The binder covers a surface made mostly of loops and parts of helices, with aromatic, polar and charged side chains, on a histidine phosphatase family protein from a Flavobacteriaceae bacterium. All structures and outcomes here are computed by a structure prediction model, not measured, so real binding may differ.

Target sequence: MLKKFILLSFFLLFYSNVSVSQEVVKDTITTFFLIRHAEKDRTDSSNKNPQLNEKGLERAENWNQFFSSFNIDAVYSTNYNRTLQTVAPTAKAHNLEVTFYNPFTIDVEKLKSDNKGKTVLVVGHSNTIPYLVNKLIGKEIYADIDDHINSNLYIVTISSKETSHILIKTK

The starting design, a helical minibinder of 73 residues: MAEETDMARYMARKVRERLERLDDGDPEIREVLERMLRALEEGNIEKAVELAQEEDDLAERSGNPSFRSILLN

## Round 1: D24E

What does D24E, a slightly longer acid in a binder loop, do to the starting design?

Predicted affinity is about the same. Neither side chain keeps a contact with the target. A salt bridge between binder E60 and target K48 disappears at no evident cost, and the starting design remains the current lead.

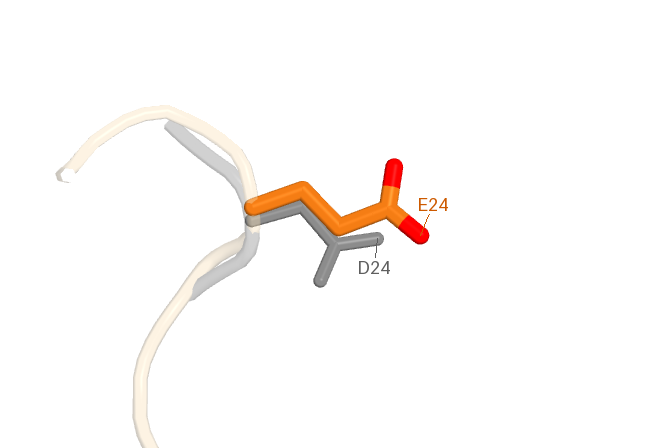
D24E, with the old binder laid onto the new pose, the old side chain gray and the new one orange; target residues, otherwise blue, are too distant to be drawn. These views use one predicted model apiece and draw its polar contacts as dashes; some don't hold up in repeat predictions, and the text doesn't count them.

## Round 2: L71M

How does the binder fare with L71M in its fourth helix?

It is predicted to bind better, and this design becomes the current lead. Methionine lies against target F104 and N127, as leucine did, and its flexible, unbranched chain may fit them more comfortably. Binder Y10 also gains a hydrogen bond to target D144, which could contribute.

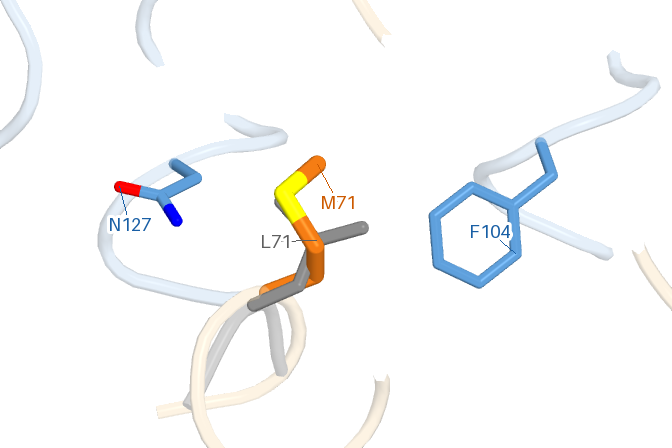
L71M beside target F104 and N127.

## Round 3: D6R

What happens when D6R reverses a charge in the binder's first helix?

The result is a large predicted loss, so D6 stays. The aspartate rests against target K135 and forms a salt bridge with it. Arginine would bring a positive charge toward that lysine, a plausible cause, but the edited binder cannot be placed reliably, so its contacts are unknown.

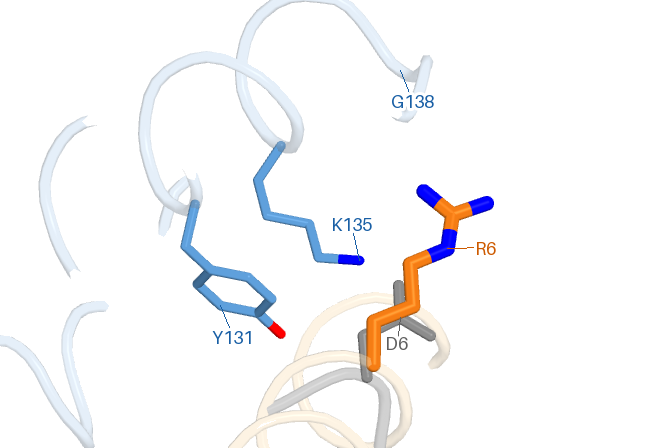
D6R with target Y131, K135 and G138.

## Round 4: V49L

Does V49L, one extra carbon in the binder's third helix, make a difference?

The edit is predicted to be helpful and joins the current lead. Both side chains touch target F104, but leucine reaches farther and may cover the ring better. The predicted gain comes even though binder D6 loses its close packing with target K135.

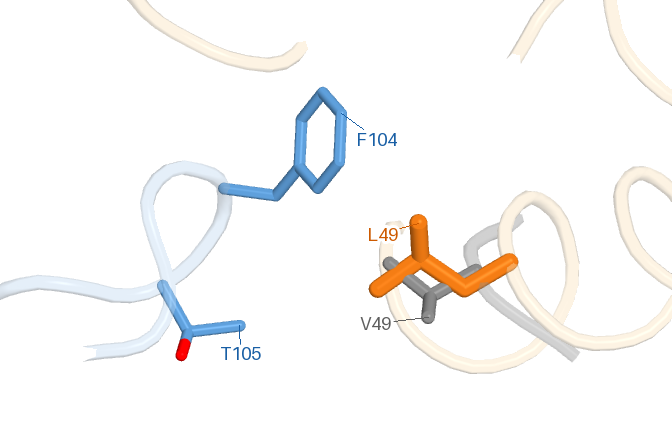
V49L near target F104 and T105.

## Round 5: N73D

What follows from N73D, which turns the binder's terminal asparagine into an acid?

Predicted affinity is lower, and N73 is retained. Its side chain hydrogen bonds to target R36, K40 and D147. Aspartate keeps the backbone bonds to target R36 and S126 and forms a salt bridge with K40, but it also puts a negative charge beside D147. A neutral amide, able to donate and accept hydrogen bonds, seems better suited to these mixed charges.

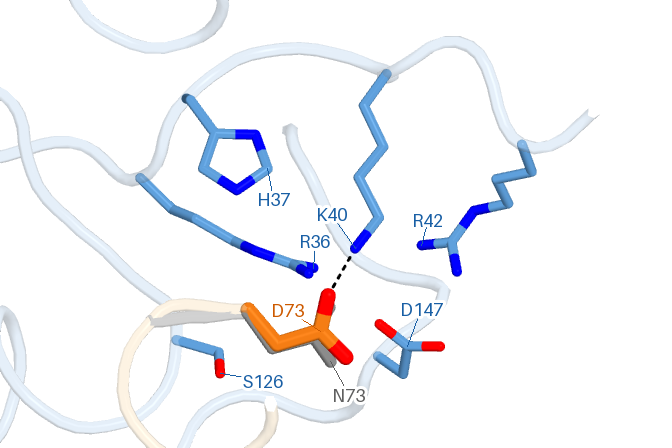
N73D among target R36, H37, K40, R42, S126 and D147.

## Round 6: G25S

Does it matter if G25S gives a loop glycine of the binder a side chain?

The edit is predicted to be harmless, with no clear benefit, and is left out. Neither residue engages the target steadily. Binder D6 settles back against target K135, to little apparent effect.

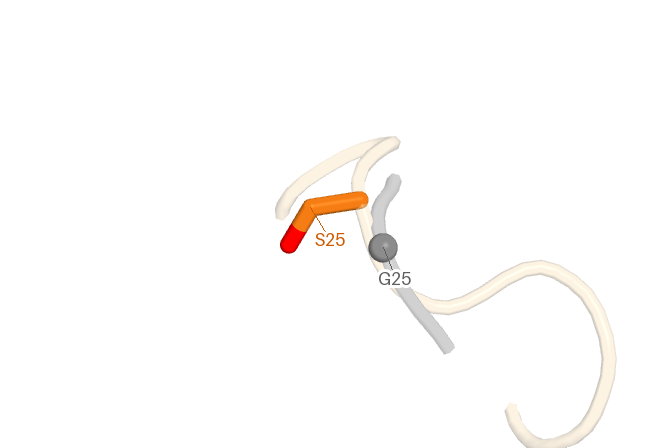
G25S, with no target residue near enough to show.

## Round 7: E3Y

How does E3Y, an aromatic ring in place of an acid early in the binder's first helix, turn out?

Predicted binding hardly changes, and the current lead keeps E3. Tyrosine removes a negative charge close to target D107 but finds no lasting contact of its own, while binder D6 again moves against target K135. Relieving this repulsion apparently offers little when nothing takes its place.

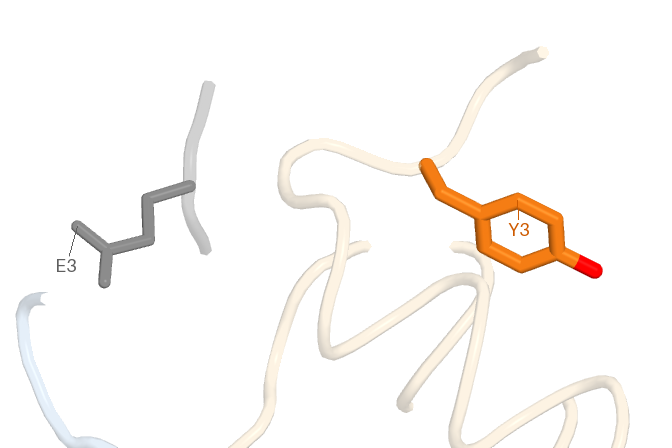
E3Y, with the old binder overlaid on the new pose and no target residue close enough to draw.

## Round 8: F67W

What comes of enlarging an aromatic side chain in the binder's fourth helix with F67W?

It brings a predicted gain and is carried forward. Phenylalanine makes no consistent contact with the target, whereas tryptophan reaches target F104. Burying more of that ring probably outweighs the loss of a hydrogen bond from the backbone of binder I70 to target N127.

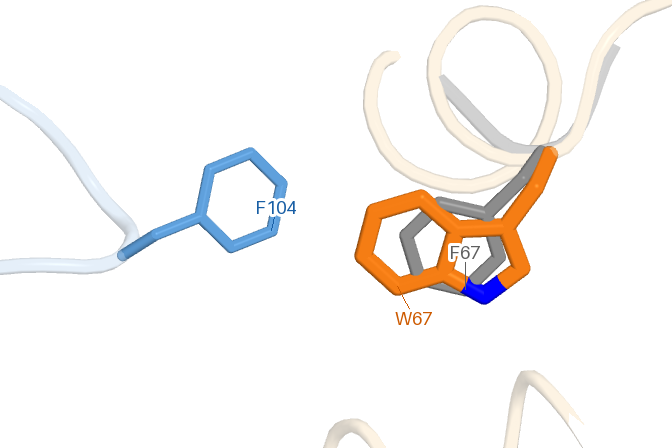
F67W next to target F104.

## Round 9: D6R/Y10F/L49Y

How does the binder respond to D6R/Y10F/L49Y, spread over its first and third helices?

It is predicted to bind far worse, and none of the three is kept. R6 replaces the salt bridge to target K135 with a pairing of like charges. F10 still meets target Y131 but lacks the hydroxyl that bonded to target D144 and the N127 backbone. Y49 only grazes target N102 and F104, where leucine sat against the latter.

Among the binder's backbone hydrogen bonds, I70 regains one to target N127 and M7 loses one to target Y131. Round 3 makes D6R a strong suspect, but the share of each edit cannot be separated.

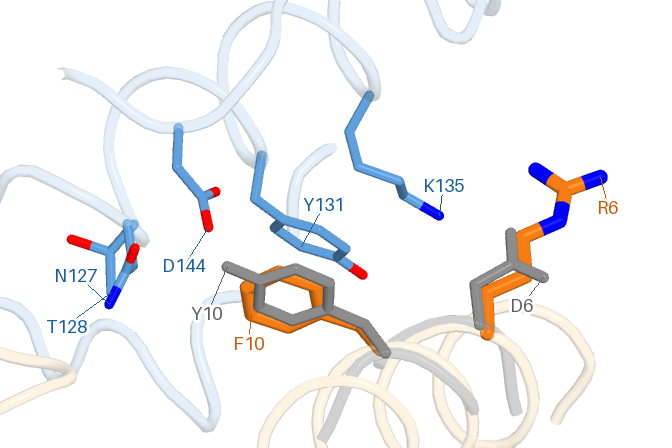
Y10F and D6R with target N127, T128, Y131, K135 and D144.

## Round 10: S69D

What does a new acid, S69D, do in the binder's fourth helix?

Predicted affinity stays about level, so the current lead is unchanged. Serine has no regular partner on the target, while aspartate lies against target K48 and forms a salt bridge. Such a pair may add little if both charges are already well served by water.

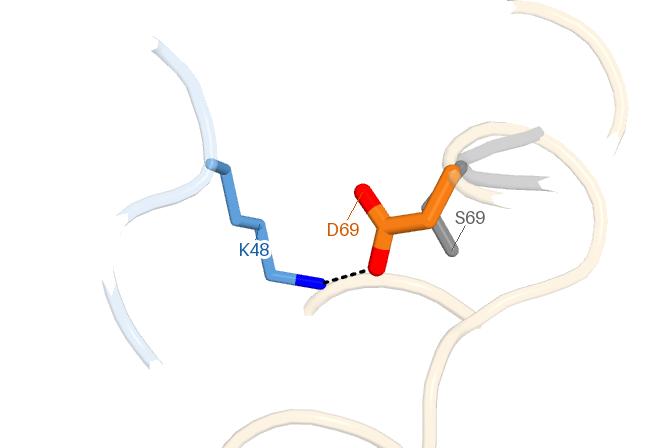
S69D and target K48.

## Round 11: N73S

What if N73S shortens the binder's terminal side chain?

The edit is predicted to be very harmful and is dropped. Serine hydrogen bonds to target S126, and its backbone to R36 and H37, but asparagine's bonds to target K40 and D147 are gone, as is the backbone pairing with S126.

The whole binder also shifts. Its M7, M11 and R13 pick up target T128, N127 and E140 respectively, while its E3 lets go of target V108 and its Y10 loses the bond to the N127 backbone. This suggests that asparagine's reach helps hold the binder in position.

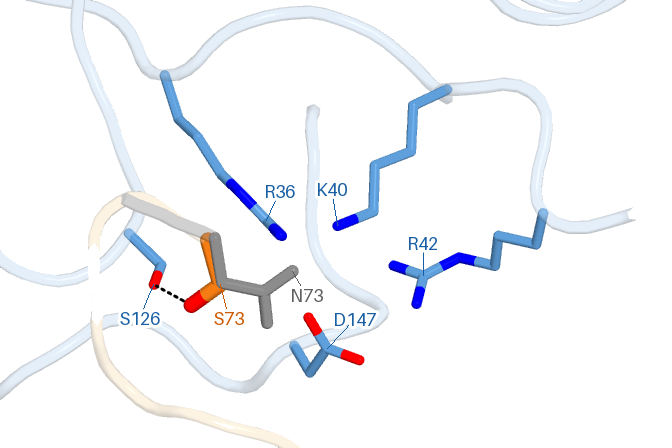
N73S among target R36, K40, R42, S126 and D147.

## Round 12: Y10W/D24E/K47E

Where does Y10W/D24E/K47E, spanning the binder's first helix, a loop and the third helix, take the design?

Predicted affinity is higher, and all three edits enter the current lead. W10 gives up tyrosine's hydrogen bonds to target N127 and D144, but its broader ring lies across target F104, N127 and T128 as well as Y131. Binder R13 gains a salt bridge with target E140.

Positions 24 and 47 hold no target contact before or after, and D24E alone makes little difference in round 1. Y10W is therefore the likeliest cause, though it is not tested alone and K47E could act through overall charge.

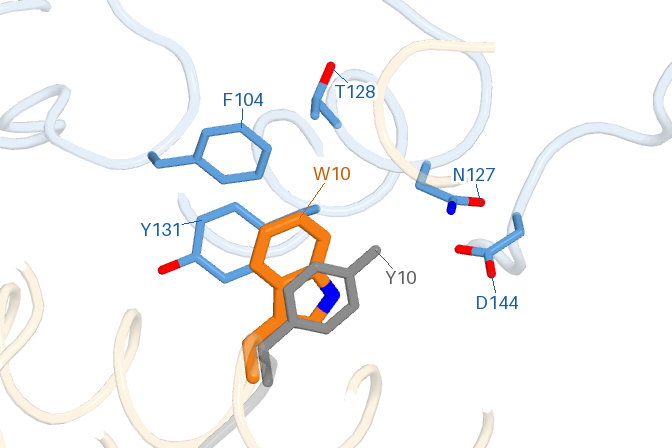
Y10W with target F104, N127, T128, Y131 and D144.

## Round 13: D6E

Is anything altered when D6E lengthens the acid in the binder's first helix?

There is no clear predicted gain or loss, and D6 remains. Glutamate preserves both the packing and the salt bridge with target K135. Taken with D6R, this suggests that charge matters more here than exact length.

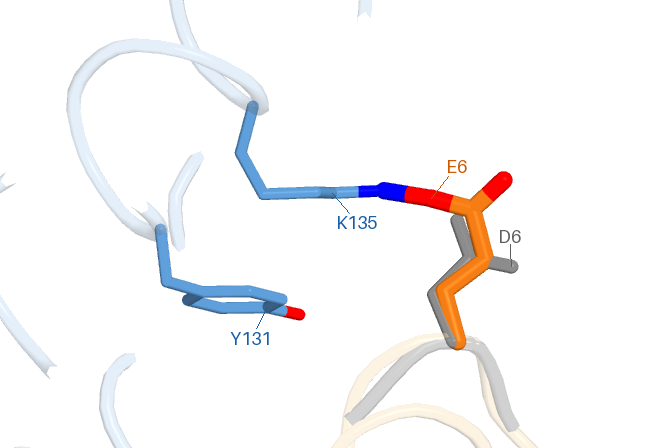
D6E beside target Y131 and K135.

## Round 14: D23P

How does a proline, introduced by D23P, go over in a binder loop?

The design is predicted to bind about as well as before, and the edit is not adopted. Proline restricts the backbone, but neither it nor aspartate has a persistent target contact, which may be why the swap matters so little.

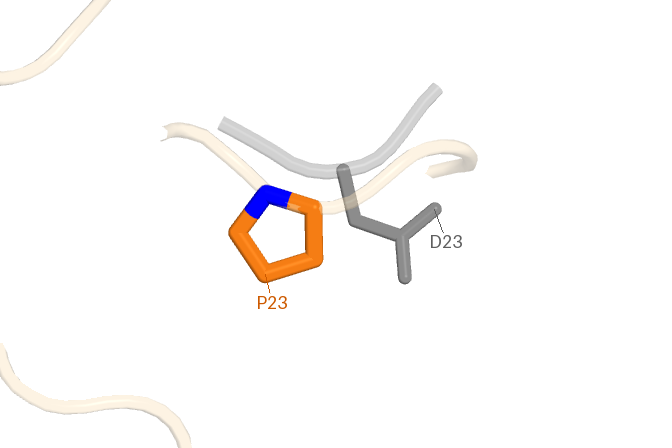
D23P, with no target residue within drawing range.

## Round 15: S69D

What does S69D do now that the binder carries Y10W/D24E/K47E?

Once again predicted affinity is essentially unchanged, and S69 stays. Aspartate touches target K48 where serine does not, this time without a salt bridge, and the backbone of binder D56 gains a hydrogen bond to the same lysine. As in rounds 1 and 10, contacts with K48 seem to count for little.

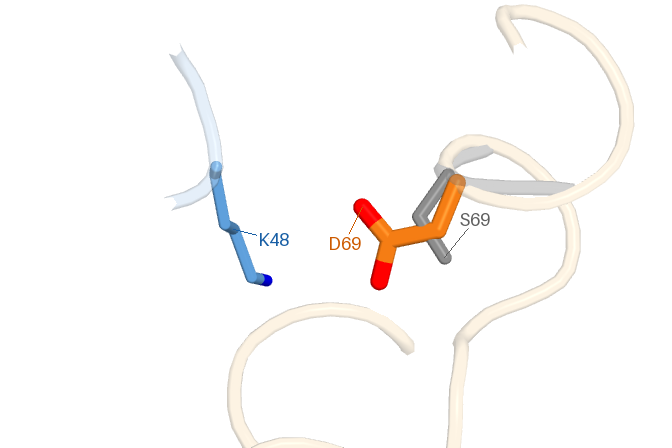
S69D alongside target K48.

## What the target wants

The best design overall is the one from round 12. It carries Y10W/D24E/K47E/V49L/F67W/L71M, has a confidently modelled interface, and is predicted to bind far better than the start.

Its sequence: MAEETDMARWMARKVRERLERLDEGDPEIREVLERMLRALEEGNIEEALELAQEEDDLAERSGNPSWRSIMLN

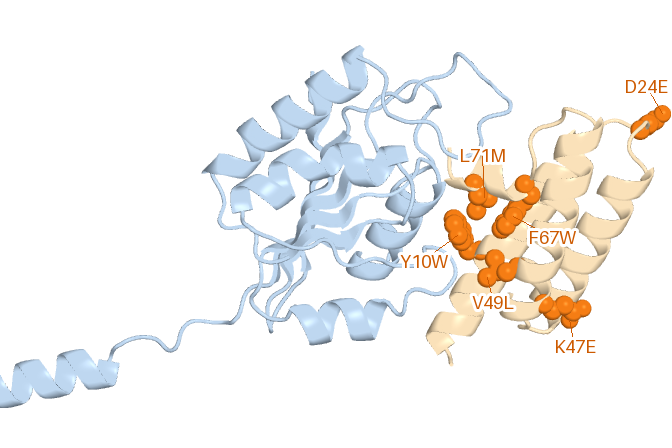
The whole final complex, with the target pale blue, the binder pale orange and side chains that differ from the start as orange spheres.

The predictions favor large hydrophobic side chains around target F104, supplied by binder M7, W10, M11, L49, W67, M71 and L72, with M7 and W10 also covering target Y131. Every predicted gain includes an edit in this cluster. Shape probably matters as well as size, since tyrosine at binder position 49 makes less contact than leucine, though it is only seen alongside other edits.

Around that core, the predictions favor an acid of either length at binder position 6, facing target K135, and asparagine at position 73, where it bonds to both positive and negative target residues. They argue against arginine at 6 and against aspartate or serine at 73. Little is expected from editing the binder loop at positions 23 to 25, placing tyrosine at position 3, or adding contacts with target K48.